User: The target is a tail completion protein, and the binder is a 64-residue minibinder.

Target: MPRLNIQGDVRRRLQEHFKSFTVAVSVPEKRKFPLVVVRRTGGAQEEGLDRATLTVLVWDTTEQKAYDAAAAVSDAIALLPFYAGYAKVKETSFYSDFDTSTKSPRYHISFNVWTYLPKEN

Starting binder: MSDAEIIRAIIADLDQRFERILEQNPNASGEELRRLFQKEKEKIARENRGNPAFRAVLRFIRRR

Predicted starting complex, target first:
Amino acid sequence: MPRLNIQGDVRRRLQEHFKSFTVAVSVPEKRKFPLVVVRRTGGAQEEGLDRATLTVLVWDTTEQKAYDAAAAVSDAIALLPFYAGYAKVKETSFYSDFDTSTKSPRYHISFNVWTYLPKEN
Amino acid sequence: MSDAEIIRAIIADLDQRFERILEQNPNASGEELRRLFQKEKEKIARENRGNPAFRAVLRFIRRR
């Protein structure tokens, strides 16, 4: 079995939870808000665990809306340990990260996300 | 207490249990950690079976 692609799996789960959001793994050319981009930005495999860093960017039209969307996304990602394959999720940062290229409010959220490596047999 | 506060408390409890498993099992493989932590998830589910907020989370987790 392949290792879990947490970037794609988290994108899918967030999109299912937030039907009115646009949830992607890269910034689309046409941006509909609320916009969420999910990326694996680091990590290493260690002792049967994939110890990854997950970065989540959340845009909306106002600072308050972006904050509220980001907080809701953070709450949803915190549920990952209840899913099969997820061992631990720890938010390590949450901050306003204004997007000057689109002049849009944006929040940056980082997580340590640990998943189990699949058994060979 | 609001549903969100209840869920955050349950998630914090789960994280503390995982940390204890790591501390008590410094040489455990990923498979052993999965089995040990799965037992803790089942315990939390039993402890919160009567909690409507937790029931909603379980339905979401199982995609029902």

What is the site like?

Reply: It joins a largely hydrophobic stretch of the target (A78, L79, P81, F82, Y83) to a strand surface (L49, A87, K88, Y116), with target R13 and H17 on a nearby helix. None of these binders has been made or tested, so all structures and binding effects are predictions. Each design builds on the best so far, called the template. Residues belong to the binder unless marked as the target's.

User: R8 and E19 form salt bridges with target D75 and K88. What do R8M and E19G do?

Reply: Predicted binding is about the same, so the template stays. Both positions lose steady contact, and the pose shifts, bringing L33 and F37 against target Y116. The bridges may be dispensable, or the new packing may compensate.

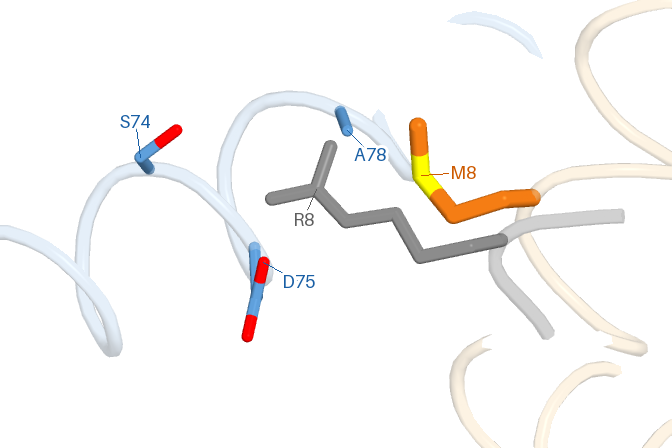
R8M near target S74, D75 and A78, with the old side chain gray, the new one orange and target residues blue. The close-ups each come from a single predicted structure, whose polar contacts are dashed; the discussion ignores those that don't recur across predictions.

User: And I11L, L33M and F54M? I11 touches target A78 and L79, L33 target L49, and F54 target F82.

Reply: They leave predicted binding much as it is and are not kept. L11 meets target A78 and F82, M33 reaches target Y116, and M54 stays on target F82. Remaining hydrophobic probably makes these swaps tolerable.

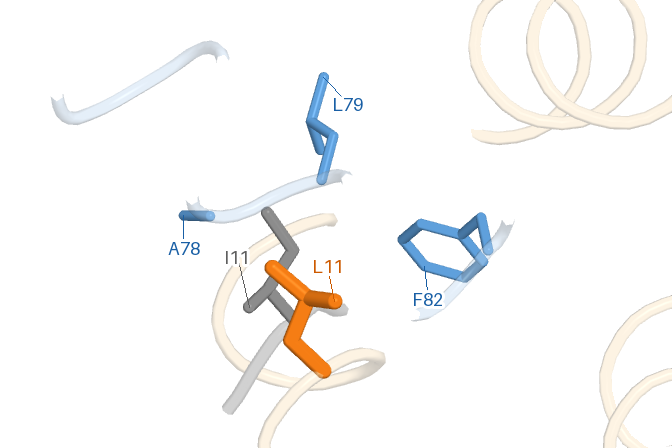
I11L beside target A78, L79 and F82.

User: D15 grazes target K88, and R64 has no steady partner. What about D15S with R64Q?

Reply: Predicted binding is stronger, and this becomes the template. S15 still only grazes the lysine, while Q64 hydrogen-bonds to target R13. Removing a positive charge near that arginine may help, though neither edit is isolated.

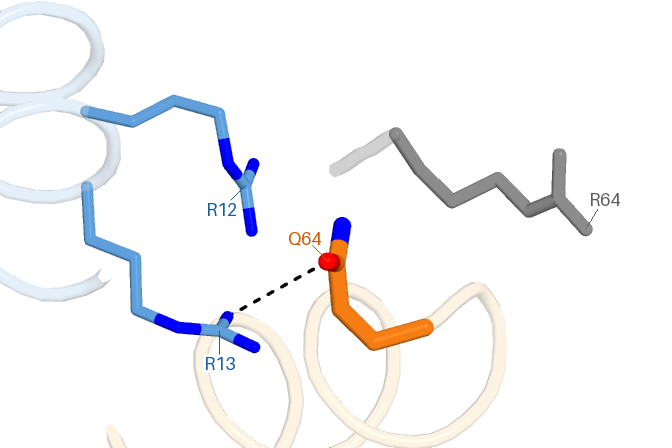
R64Q near target R12 and R13, with the old binder laid onto the new pose.

User: How about I7V, I11A and L33I? I7 brushes target L79, I11 now rests on target A78 and F82, and L33 on target L49 and Y116.

Reply: The template stays, as predicted binding is far weaker. There is no reliable pose to interpret, but shortening two side chains on the first helix could loosen its packing.

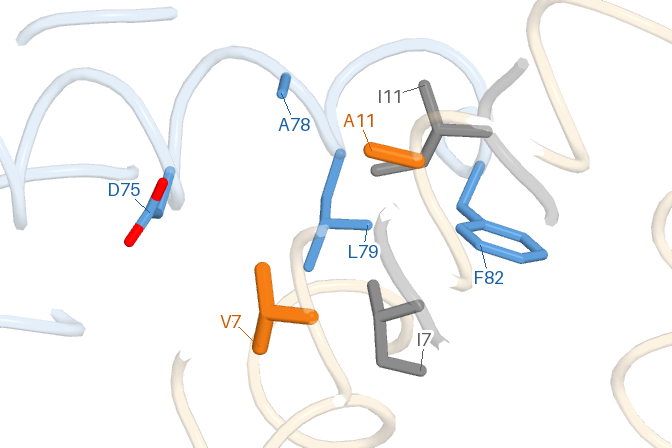
I11A and I7V near target D75, A78, L79 and F82.

User: K41 hydrogen-bonds to the backbone of target P81, Y83 and Y86, while A53 has no stable contact. What of K41R with A53P?

Reply: Binding is predicted to be far weaker, and the binder cannot be placed confidently. Arginine may not fit where lysine meets the backbone carbonyls, or proline may disturb the third helix.

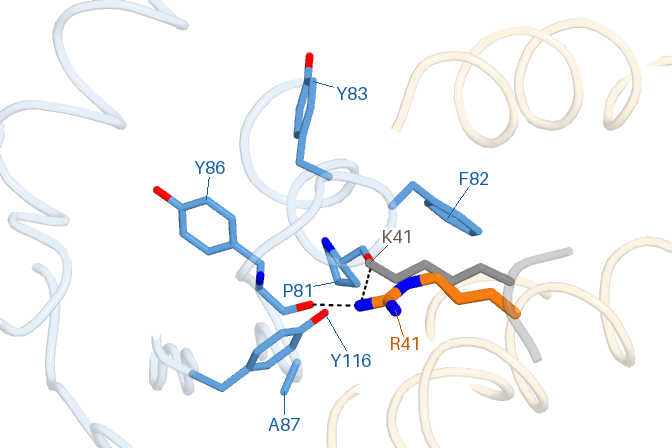
K41R among target P81, F82, Y83, Y86, A87 and Y116.

User: V57 sits against target L79 and F82. What does V57F do alone?

Reply: It makes predicted binding far weaker and leaves the pose uncertain. The ring is probably too large for the space valine fills.

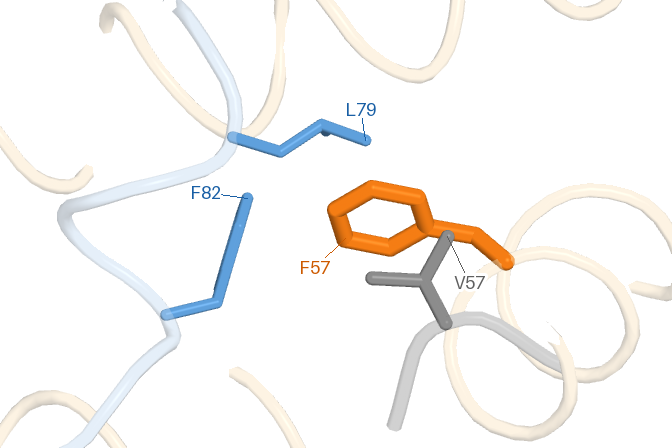
V57F near target L79 and F82, with the variant laid onto the earlier design's pose.

User: What about F18L and L33M? F18 contacts target L49 and A87, and L33 target L49 and Y116.

Reply: Predicted binding is far weaker, with no dependable pose. Changing two neighbors of target L49 together may undermine packing on the strands.

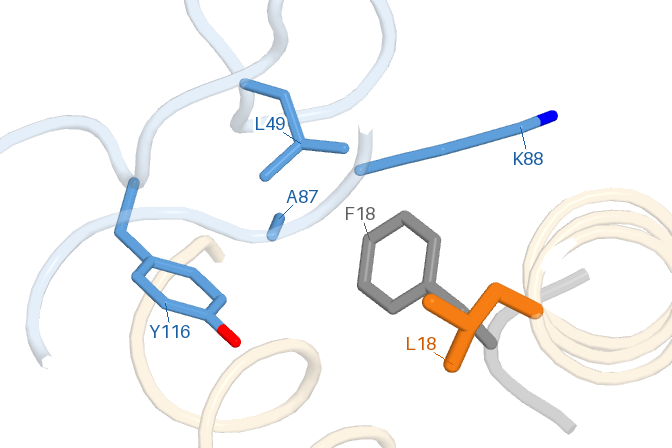
F18L near target L49, A87, K88 and Y116.

User: I10, L14 and F54 all lean on target F82. What happens with I10L, L14V and F54K?

Reply: The result is far weaker predicted binding and an unresolved pose. A shorter side chain and a new charge could break up the hydrophobic cluster around that ring, though their effects cannot be separated.

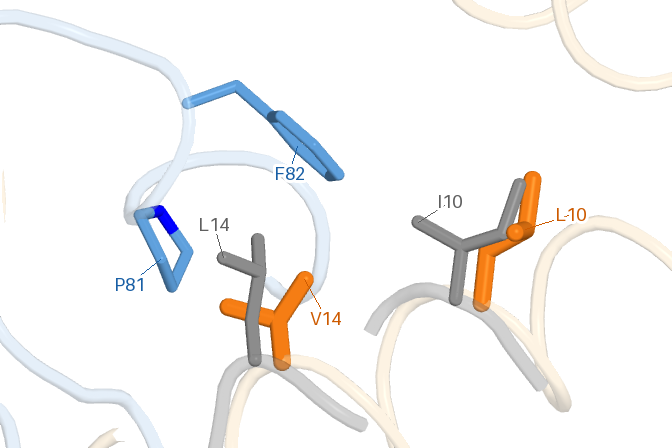
L14V and I10L beside target P81 and F82.

User: What about F18L, E19D and F37H? E19 pairs with target K88, and both phenylalanines touch target A87.

Reply: This combination gives stronger predicted binding and is the new template. L18 lies against target A87 and K88, D19 scarcely reaches that lysine, and S15 now hydrogen-bonds to it. H37 retains target A87 and both packs against and hydrogen-bonds to target Y116, which also bonds to K41. These polar links may explain why L18 fares differently here.

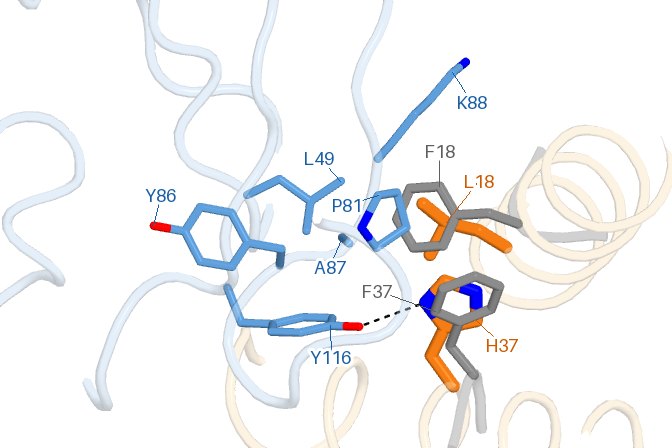
F18L and F37H near target L49, A87, K88 and Y116.

User: L58 has no lasting target contact, while F60 covers target H17, A76 and L79. How do L58I and F60E fare?

Reply: Predicted binding is stronger, so both join the template. I58 still has no steady partner, and E60 rests against target H17 and hydrogen-bonds to it. A polar partner may suit that histidine, although I58 could contribute from within the binder.

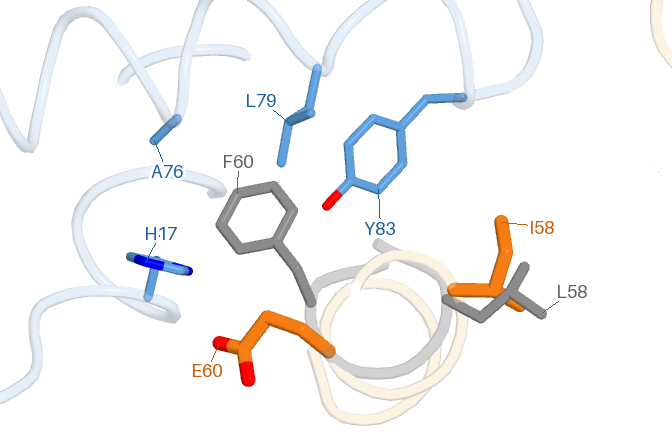
F60E and L58I with target H17, A76, L79 and Y83.

User: I44 makes no steady contact with the target. What does I44V do?

Reply: It strengthens predicted binding and is carried forward. V44 also stays off the target. Elsewhere, L14 regains target F82 and K41 loses its bond to target Y116. The contacts do not clearly explain the gain, which might reflect how the binder's helices settle together.

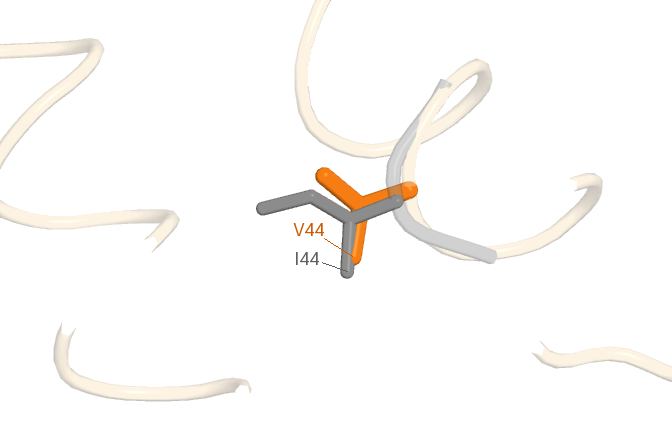
I44V, with no target residue close enough to be drawn.

User: And L33Y with K41E? L33 now lies on target G48 and L49, and K41 bonds to the backbone of target P81 and Y86.

Reply: Predicted binding becomes far weaker, so the template stands. Y33 moves to target Y116, and E41 hardly reaches target P81. Glutamate cannot donate lysine's hydrogen bonds to backbone carbonyls, which is a likely cause, though the bulky tyrosine may contribute.

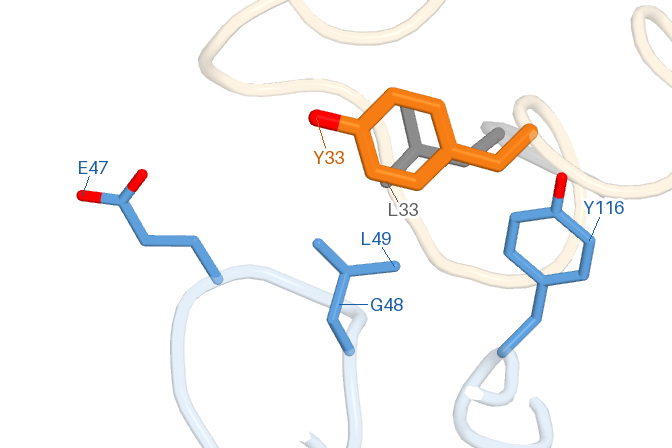
L33Y near target E47, G48, L49 and Y116.

User: What about L33I alone, starting from the same contacts with target G48 and L49?

Reply: There is little change in predicted binding, and the edit is not kept. I33 retains target G48 and trades target L49 for Y116, apparently an even exchange of packing.

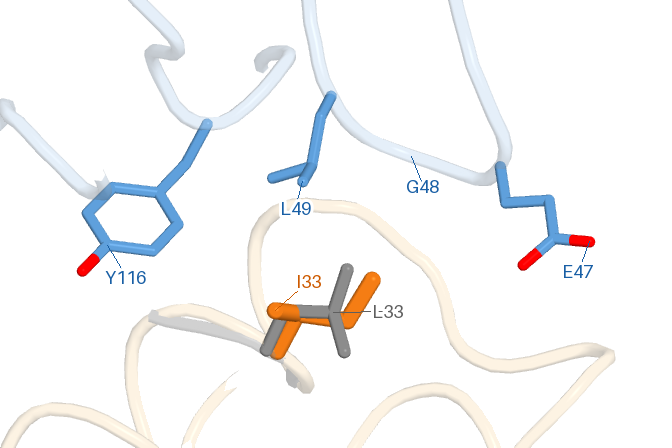
L33I near target E47, G48, L49 and Y116.

User: G30 skims target G48, Y116 and L117, L33 meets target G48 and L49, and E60 touches target H17. What do G30Q, L33R and E60N do?

Reply: Together they make predicted binding far weaker. Q30 meets target G48 and bonds to the backbone of target L117, but R33 only brushes target E47 and N60 has no stable partner. Losing hydrophobic packing at 33 and the histidine contact probably outweighs the additions.

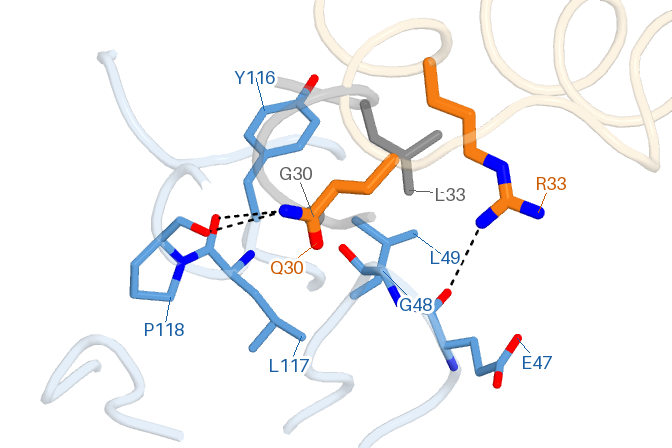
G30Q and L33R near target E47, G48, L49, Y116 and L117.

User: L14 and F54 both contact target F82. How about L14M and F54Q?

Reply: Far weaker binding is predicted. M14 reaches target P81 and F82, but Q54 loses its hold, and V57, E60 and Q64 shed contacts too. That suggests position 54 needs a hydrophobic side chain to seat the third helix, though the edit is not isolated.

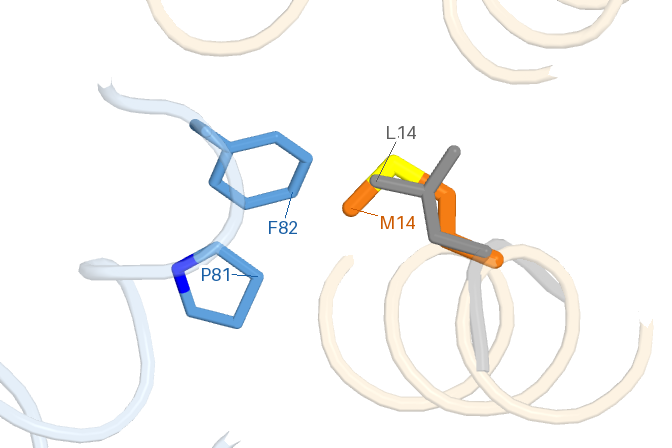
L14M beside target P81 and F82.

User: What of I11A and L33I? I11 rests on target F82, and L33 on target G48 and L49.

Reply: Predicted binding holds about level, leaving the template unchanged. A11 still touches target F82, I33 meets target G48 and Y116, and R8 engages target S74, D75 and A78, perhaps compensating. The earlier loss with these edits may involve I7V or the different template.

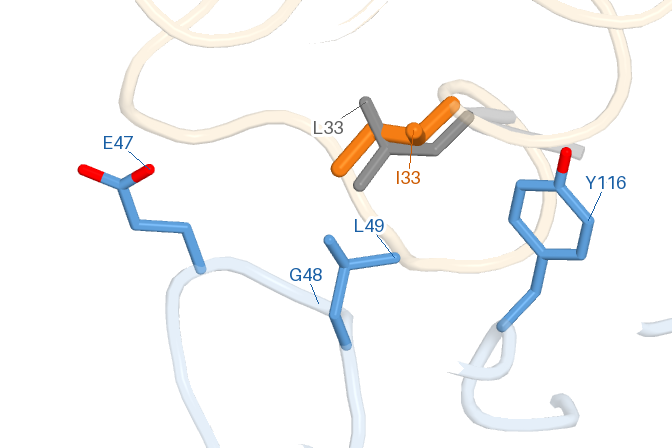
L33I with target E47, G48, L49 and Y116.

User: And L14T with L18F? L14 lies against target F82, and L18 against target A87.

Reply: Predicted binding is weaker, so neither is kept. T14 only grazes target F82, while F18 spreads over target L49, A87 and K88, and S15 loses its bond to that lysine. Small, polar threonine probably covers the target's ring poorly, though F18 may share responsibility.

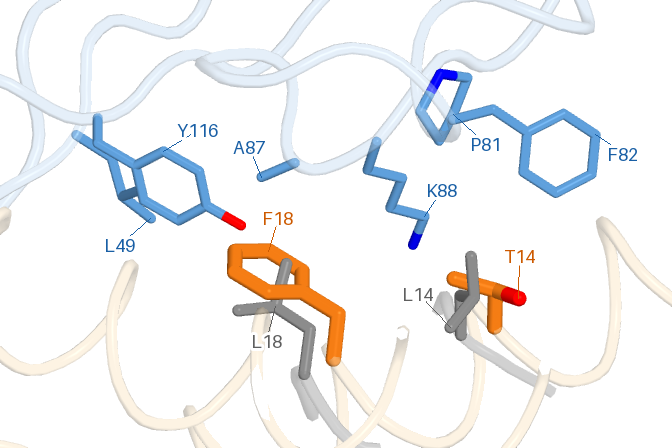
L18F and L14T near target L49, F82, A87 and K88.

User: Which design is best overall, and what does this target want?

Reply: The best carries D15S, F18L, E19D, F37H, I44V, L58I, F60E and R64Q. Its predicted binding is far stronger than the starting binder's, and its interface is modelled with confidence.

Final binder: MSDAEIIRAIIADLSQRLDRILEQNPNASGEELRRLHQKEKEKVARENRGNPAFRAVIREIRRQ

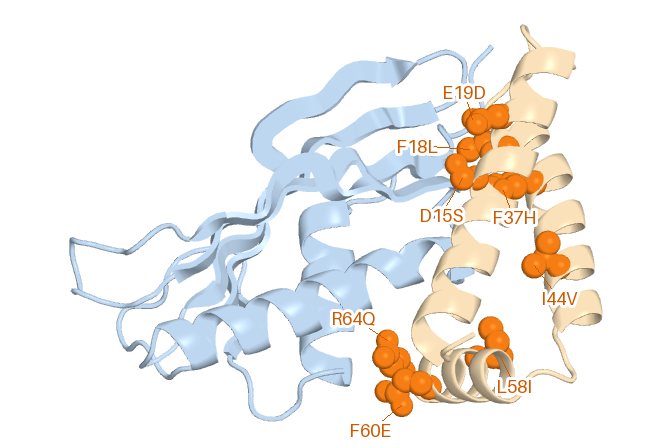
The final complex, with the target pale blue, the binder pale orange and side chains that differ from the start as orange spheres.

The predictions favor a hydrophobic cradle for target F82, formed by I7, I10, I11, L14, F54, V57 and I61, with some freedom at 11 and a compact side chain at 57. On the strands, they favor hydrophobic residues at 18, 22 and 33 against target A87 and L49, with R34 and H37 against target Y116.

Polar links complete the predicted interface. K41 bonds to the backbone of target P81 and Y86, H37 to target Y116, S15 to target K88, and Q64 to target H17 and Y83, with E60 also beside that histidine.

The predictions argue against a large ring at 57. Less certainly, since those edits come in combinations, they also disfavor replacing K41, shrinking L14, putting arginine at 33, or making 54 polar or charged.